Researcher: The target is a DUF4375 domain-containing protein: MNEQSAIQFLSTVRKPLLTLHKAILDHERAGYEREFGPVTPAAFLQVLINGSGFRWLTPFSTIIANVDETLDAKDASPDDRIGAAEGVAALFSGEESAEFYERYQALLQASPEILHLHGTVVPLLNALKN

The starting nanobody, numbered sequentially: EVQLVESGGGLVQPGGSLRLSCAASGFFSETYFDSWVRQAPGKGLEWVATISQLLGATDYVDSVKGRFTISRDNAKKSLYLQMNSLRAEDTAVYYCAKRPLGSSEFRYRGQGTLVTVSS

This is the structural model for those sequences.
Amino acid sequence: MNEQSAIQFLSTVRKPLLTLHKAILDHERAGYEREFGPVTPAAFLQVLINGSGFRWLTPFSTIIANVDETLDAKDASPDDRIGAAEGVAALFSGEESAEFYERYQALLQASPEILHLHGTVVPLLNALKN
Amino acid sequence: EVQLVESGGGLVQPGGSLRLSCAASGFFSETYFDSWVRQAPGKGLEWVATISQLLGATDYVDSVKGRFTISRDNAKKSLYLQMNSLRAEDTAVYYCAKRPLGSSEFRYRGQGTLVTVSS
Repeated sequence: MNEQSAIQFLSTVRKPLLTLHKAILDHERAGYEREFGPVTPAAFLQVLINGSGFRWLTPFSTIIANVDETLDAKDASPDDRIGAAEGVAALFSGEESAEFYERYQALLQASPEILHLHGTVVPLLNALKN
Repeated sequence: EVQLVESGGGLVQPGGSLRLSCAASGFFSETYFDSWVRQAPGKGLEWVATISQLLGATDYVDSVKGRFTISRDNAKKSLYLQMNSLRAEDTAVYYCAKRPLGSSEFRYRGQGTLVTVSS
């Protein structure tokens, strides 16, 4: 992977990643509400802040933030850009977090919307490897 | 690198108002929780308020509900805390802080701005 390929990947993957992340949160909120009843946005915010049951999402949130940081940095090095792109690939391969990977695989089985959005990310990841 | 710079602190009388600002250099991610935390003299760090862009949600510690308002300006890459009806117990160094959704730890924290509420 070279710097130009990493720049193209990071610029292209950012929006699909945000959309996928939001779809996962909406799915998890719906599951939470089925078990515990409706929650306000403020209450769900506290559930996410205080609840250890959502820490499996941290690698995903962190990788999106790293992509944003790398794209915005005026002095990002080639290694910074390549590293950010590799980090995204490692998340979805299970190399970054086995817990995220396992939970994510279950979401692909449970949600046609998440499966569809996954399908917008996979071609970008495959192009990076070539 | 990302830096957070707080401003707007100062000396104010009880019942007064201040507006704190936190300017982010670098990035301003939608997946982070943006928070204000404070440390009163001789005390530990206390969470004050959080806003999530992604969730469209805010929340506050009970002692400041109805008096303080957290907000974001994406164009200016800035976080704000409007503080009204200030009380002596609000005296503290106020920090802005950011963490990824689901994280138990702040990834970035500023240097702080001092708010003194005194007659």

Modeller: All structures and binding effects here are computed predictions, not measurements.

Researcher: With T31→W, F33→V and A57→W, does the binder become less sticky?

Modeller: Yes, far less sticky, as predicted. Originally, binder T31 hydrogen-bonds to the target's S61 backbone, F33 lies against target L45, L48 and I49, and A57 meets target P41 and L45. The variant cannot be placed reliably, so its contacts offer no explanation. The starting design remains the reference.

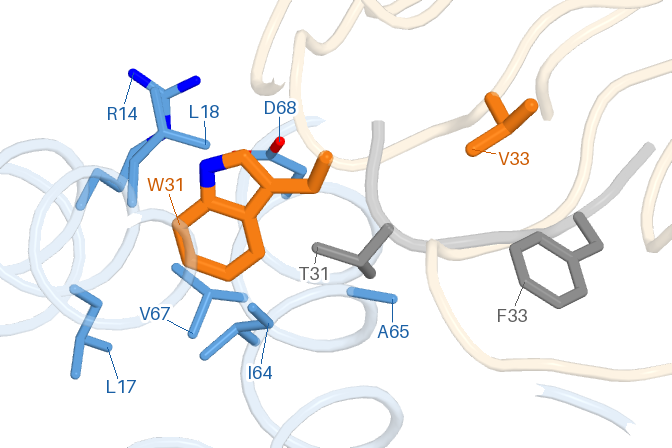
T31→W and F33→V near target L18, I64 and D68, with old side chains gray, new ones orange and target residues blue. Throughout, dashed lines are the polar contacts of just the one model drawn; the text goes by what most predictions agree on, which may be fewer bonds.

Researcher: If I introduce L54→I and G56→N, does binding go down?

Modeller: No, predicted binding holds about steady. Isoleucine meets target H21, K22 and L25 just as leucine does, and the new asparagine only grazes target P41. The reference stays.

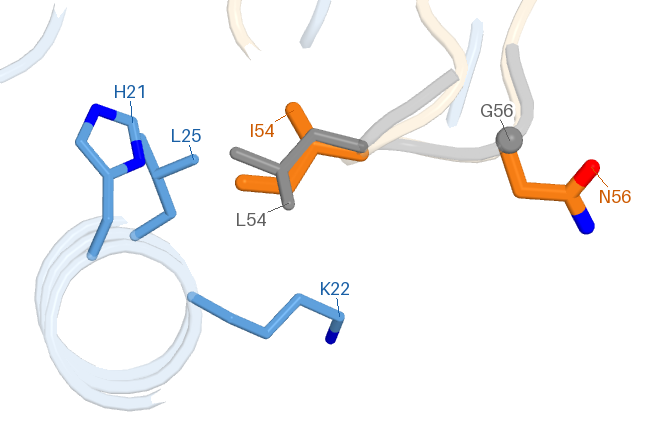
L54→I and G56→N near target H21, K22 and L25.

Researcher: Is binding worse or better with S52→L, A57→L and F106→P?

Modeller: Far better in the prediction, making this the reference. Binder L57 keeps alanine's contacts with target P41 and L45, while L52 brushes target L48 as well as L45. Larger nonpolar side chains may cover this hydrophobic patch better. Position 106 has no lasting contact either way, but no substitution can be credited alone.

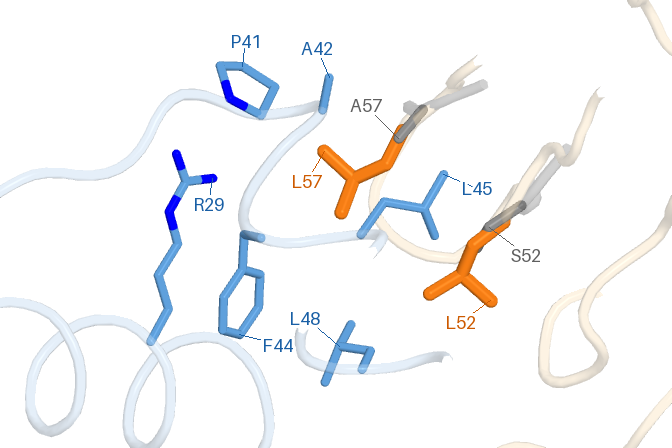
A57→L and S52→L near target P41, L45 and L48.

Researcher: Should I worry about F27→K, T31→W and T50→Y?

Modeller: Yes, binding is predicted to worsen sharply. Binder W31 reaches target L18 and D68 but loses threonine's hydrogen bond to the S61 backbone, perhaps because its ring is too bulky. Binder K27 gives up target A65 and E69 while gaining D72, and Y50 loses target L45.

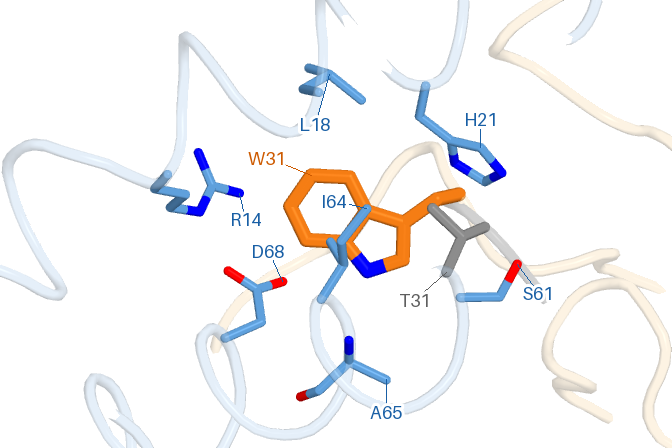
T31→W near target L18, S61, I64 and D68.

Researcher: Any binding penalty from F28→S and E30→A?

Modeller: None; it's a predicted bonus, and this becomes the reference. Position 28 makes no consistent contact, and position 30 only skims the target, before and after. Nearby, binder F27 trades target E69 for D72, adding a backbone hydrogen bond. Removing a negative charge near target D68 might help, though that is an inference.

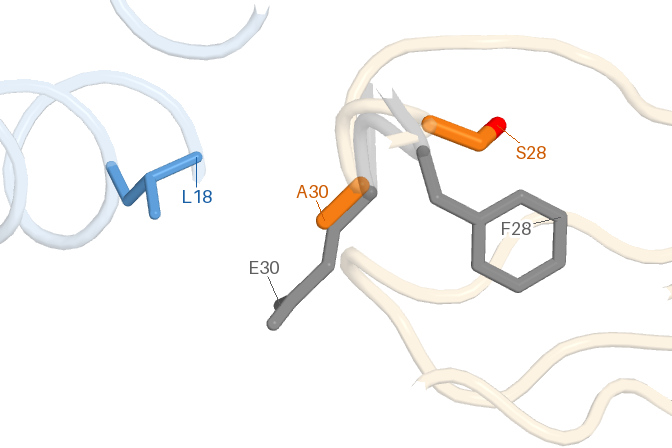
E30→A and F28→S with target L18.

Researcher: How do Y32→R and L54→E change binding?

Modeller: They severely erode modelled binding. Binder R32 forms a salt bridge with target E69 but loses tyrosine's contact with A65. Binder E54 hydrogen-bonds to target H21 and the K22 backbone but leaves L18. These polar bonds may not repay the cost of pulling charges out of water.

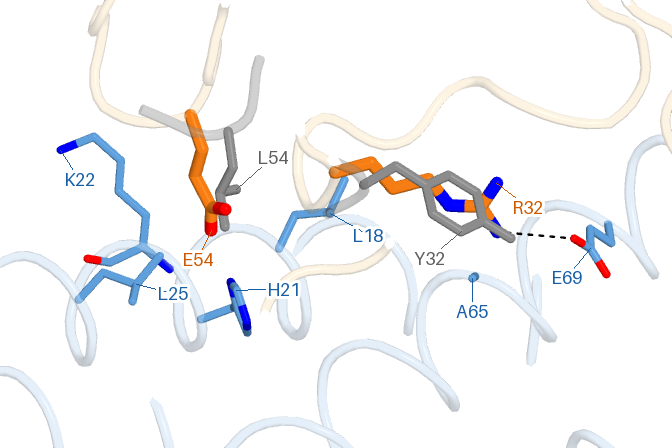
L54→E and Y32→R near target H21, K22, A65 and E69.

Researcher: Does the binder become less sticky with L101→K and S103→T?

Modeller: Yes, it is predicted to be much less sticky. Binder L101 nestles against target H21, L25 and L57; lysine instead reaches target L48 and the F54 backbone. Backbone hydrogen bonds from the two positions to target S61 and T58 also disappear. Leucine's largely nonpolar site probably suits a charge poorly.

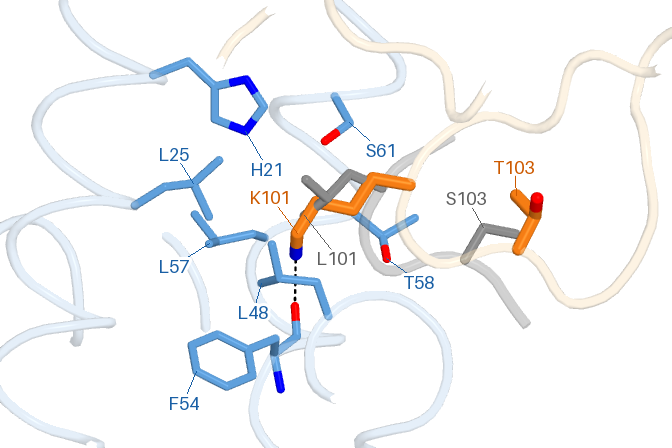
L101→K and S103→T near target H21, L25, L48 and T58.

Researcher: If I introduce F33→L, L54→I and G56→N, does binding go down?

Modeller: No, computed binding goes up, and this design becomes the reference. Binder L33 keeps target I49 but releases L45 and L48; I54 keeps target H21 and K22 but releases L18; N56 has no stable partner. Elsewhere, binder T31, W47 and P100 gain target H21, I49 and S61, respectively. The substitutions at 54 and 56 are about neutral on the starting design, which points to F33→L, although the background differs.

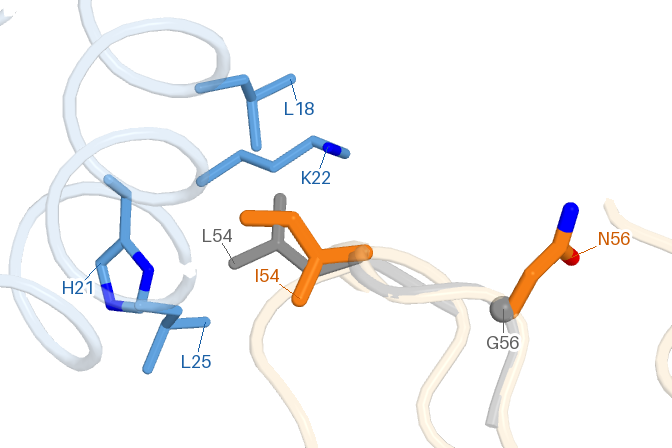
L54→I and G56→N near target L18, H21 and K22.

Researcher: Is binding worse or better with L57→I, L101→Q and G102→K?

Modeller: Far worse, by prediction. Position 57 keeps its partners, but binder Q101 only brushes target L25 and L48, where leucine sits snugly. Binder K102 finds new hydrogen bonds around target I49 while losing glycine's backbone bond to T58. The new contacts apparently cannot replace the loop's original fit.

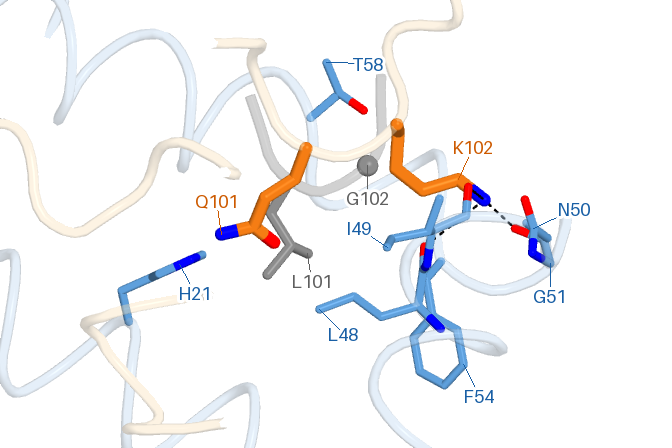
G102→K and L101→Q near target L48, I49 and T58.

Researcher: Should I worry about T50→Y, R99→F and P100→H?

Modeller: Yes, binding is expected to fall steeply. Binder Y50 still meets target L45 and I49, but F99 loses arginine's hold on target I49, including a hydrogen bond to its backbone that a phenyl ring cannot make. Binder H100 keeps target T62 and loses S61.

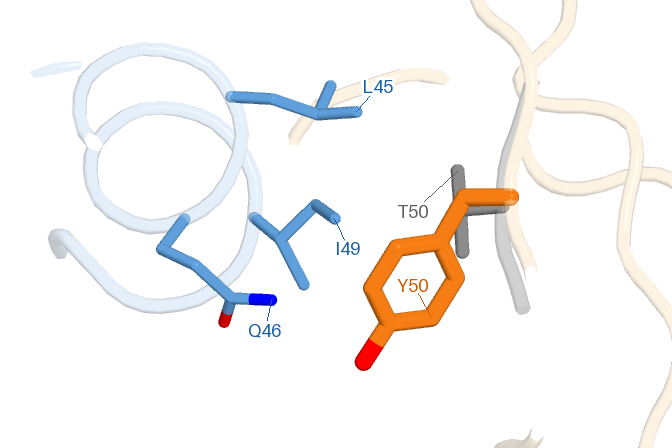
T50→Y near target L45, Q46 and I49.

Researcher: Any penalty from T50→M, P100→Y and G102→N?

Modeller: Yes, a predicted penalty. Binder M50 loses target L45, and Y100 exchanges target S61 for A65. Binder N102 replaces glycine's backbone bond with side-chain bonds to target T58 and the L48 and I49 backbone. Proline and glycine may shape this loop in ways their replacements cannot.

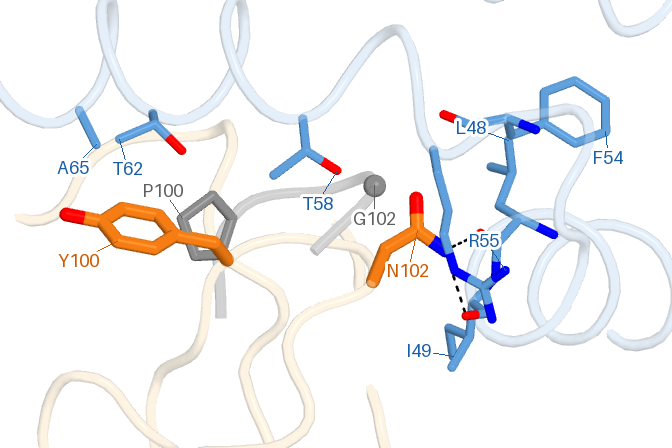
G102→N and P100→Y near target I49, T58, T62 and A65.

Researcher: Briefly, how do A30→V, T31→V and L101→D change binding?

Modeller: They greatly weaken predicted binding. Binder V30 stays peripheral. V31 keeps threonine's neighbours but lacks the hydroxyl that bonds to the target's S61 backbone. Binder D101 hydrogen-bonds to target H21 and S61 but abandons L25 and L48, probably a poor trade in hydrophobic surroundings.

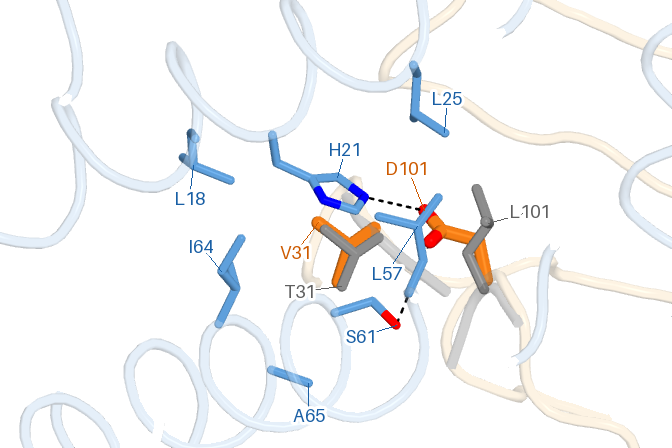
T31→V and L101→D near target H21, L25, S61 and I64.

Researcher: With L33→E, I54→F and S103→I, is the binder less sticky?

Modeller: Yes, far less in the model. Binder E33 still meets target I49, putting a charge against a nonpolar side chain, which is likely costly. Binder F54 exchanges target H21 for L25, and I103 touches target T58 without serine's backbone hydrogen bond.

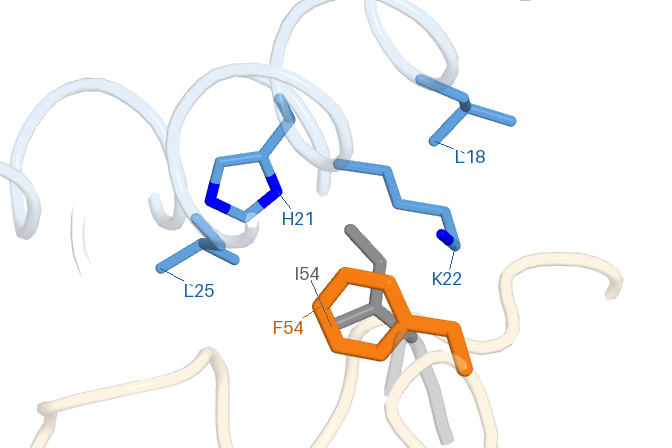
I54→F near target H21, K22 and L25.

Researcher: If I introduce T31→A and R99→N, does binding go down?

Modeller: Yes, predicted binding drops a long way. Binder A31 retains only target I64, losing H21 and the bond to S61. Binder N99 loses target I49 altogether, plausibly because asparagine lacks arginine's reach.

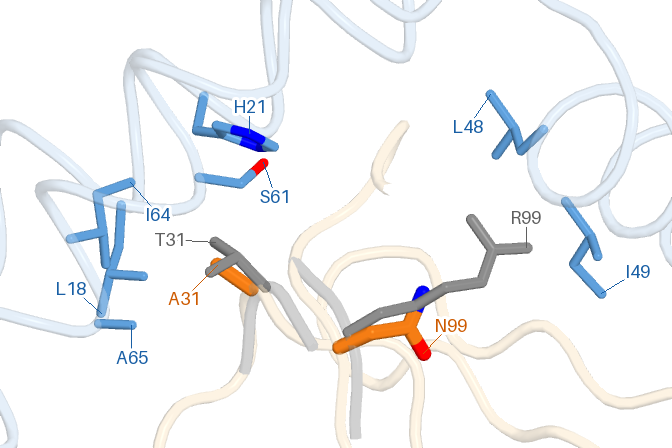
T31→A and R99→N near target H21, I49, S61 and I64.

Researcher: Is binding worse or better with T31→Q, G102→L and S104→Q?

Modeller: Much worse, as computed. Binder Q31 bonds to the target's backbone at L18 instead of S61. Binder L102 rests against target F54, L57 and T58 but loses the backbone bond to T58, and Q104 loses a faint contact with target R55. Added nonpolar contact does not seem to compensate.

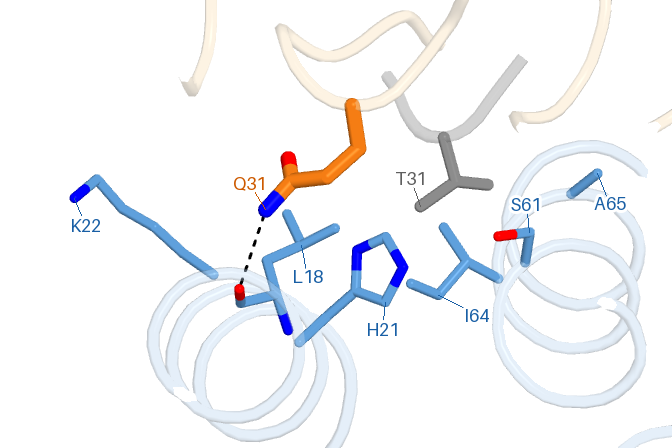
T31→Q near target L18, H21 and S61.

Researcher: Should I worry about F27→W and T31→S?

Modeller: Yes, binding is predicted to worsen greatly. Binder W27 keeps its backbone bond to target D72 but loses phenylalanine's packing against D68 and D72. Binder S31 loses the bond to target S61 despite having a hydroxyl. Threonine's methyl may hold that group in place, though W27 could also be responsible.

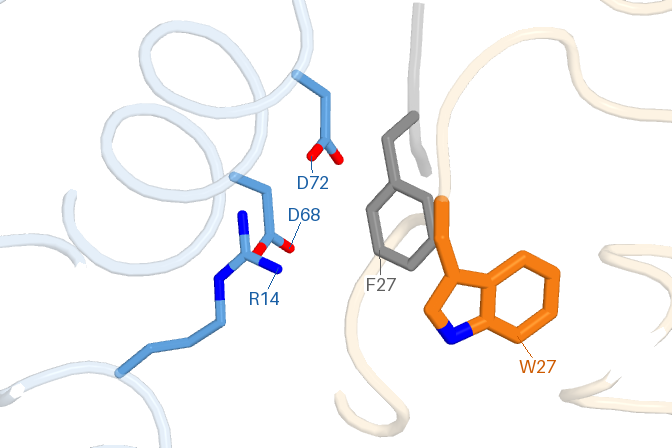
F27→W near target R14, D68 and D72.

Researcher: Which design comes out best overall?

Modeller: The reference carrying F28→S, E30→A, F33→L, S52→L, L54→I, G56→N, A57→L and F106→P. Its interface is confidently modelled, and its predicted binding is far better than the starting design's.

Its sequence: EVQLVESGGGLVQPGGSLRLSCAASGFSSATYLDSWVRQAPGKGLEWVATILQILNLTDYVDSVKGRFTISRDNAKKSLYLQMNSLRAEDTAVYYCAKRPLGSSEPRYRGQGTLVTVSS

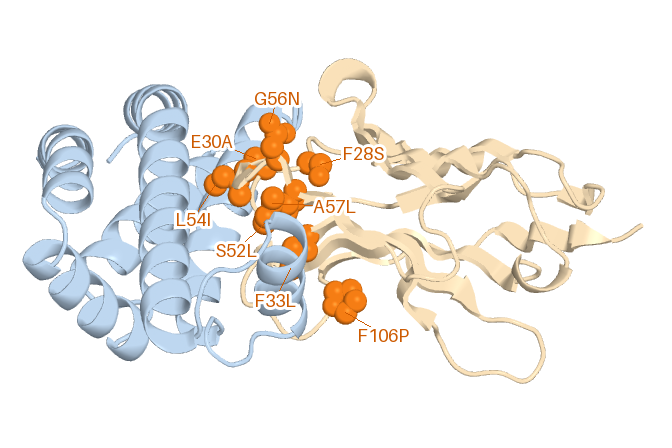
The final complex, with the target pale blue, the binder pale orange and substituted side chains as orange spheres.

Researcher: What does this target want from a binder?

Modeller: The predictions favor aliphatic side chains against its helices: binder L33 at target I49, L52 and L57 at target L45, I54 at target H21 and K22, and L101 at target L25 and L48.

They also favor particular hydrogen bonds: binder T31 to the target's S61 backbone, the long R99 side chain to its I49 backbone, and the binder's G102 and S103 backbone to target T58. Along the target's acidic D68, E69 and D72, they favor keeping the binder's aromatic F27 and Y32, with a small, neutral residue at 30.

Because the substitutions come in groups, lessons about single positions remain inferences. Still, the predictions argue against replacing binder T31, even with valine or serine, against glutamate at 33 or 54, against polar or charged residues at 101, and against larger side chains at 50, 100 or 102, even when these form new contacts.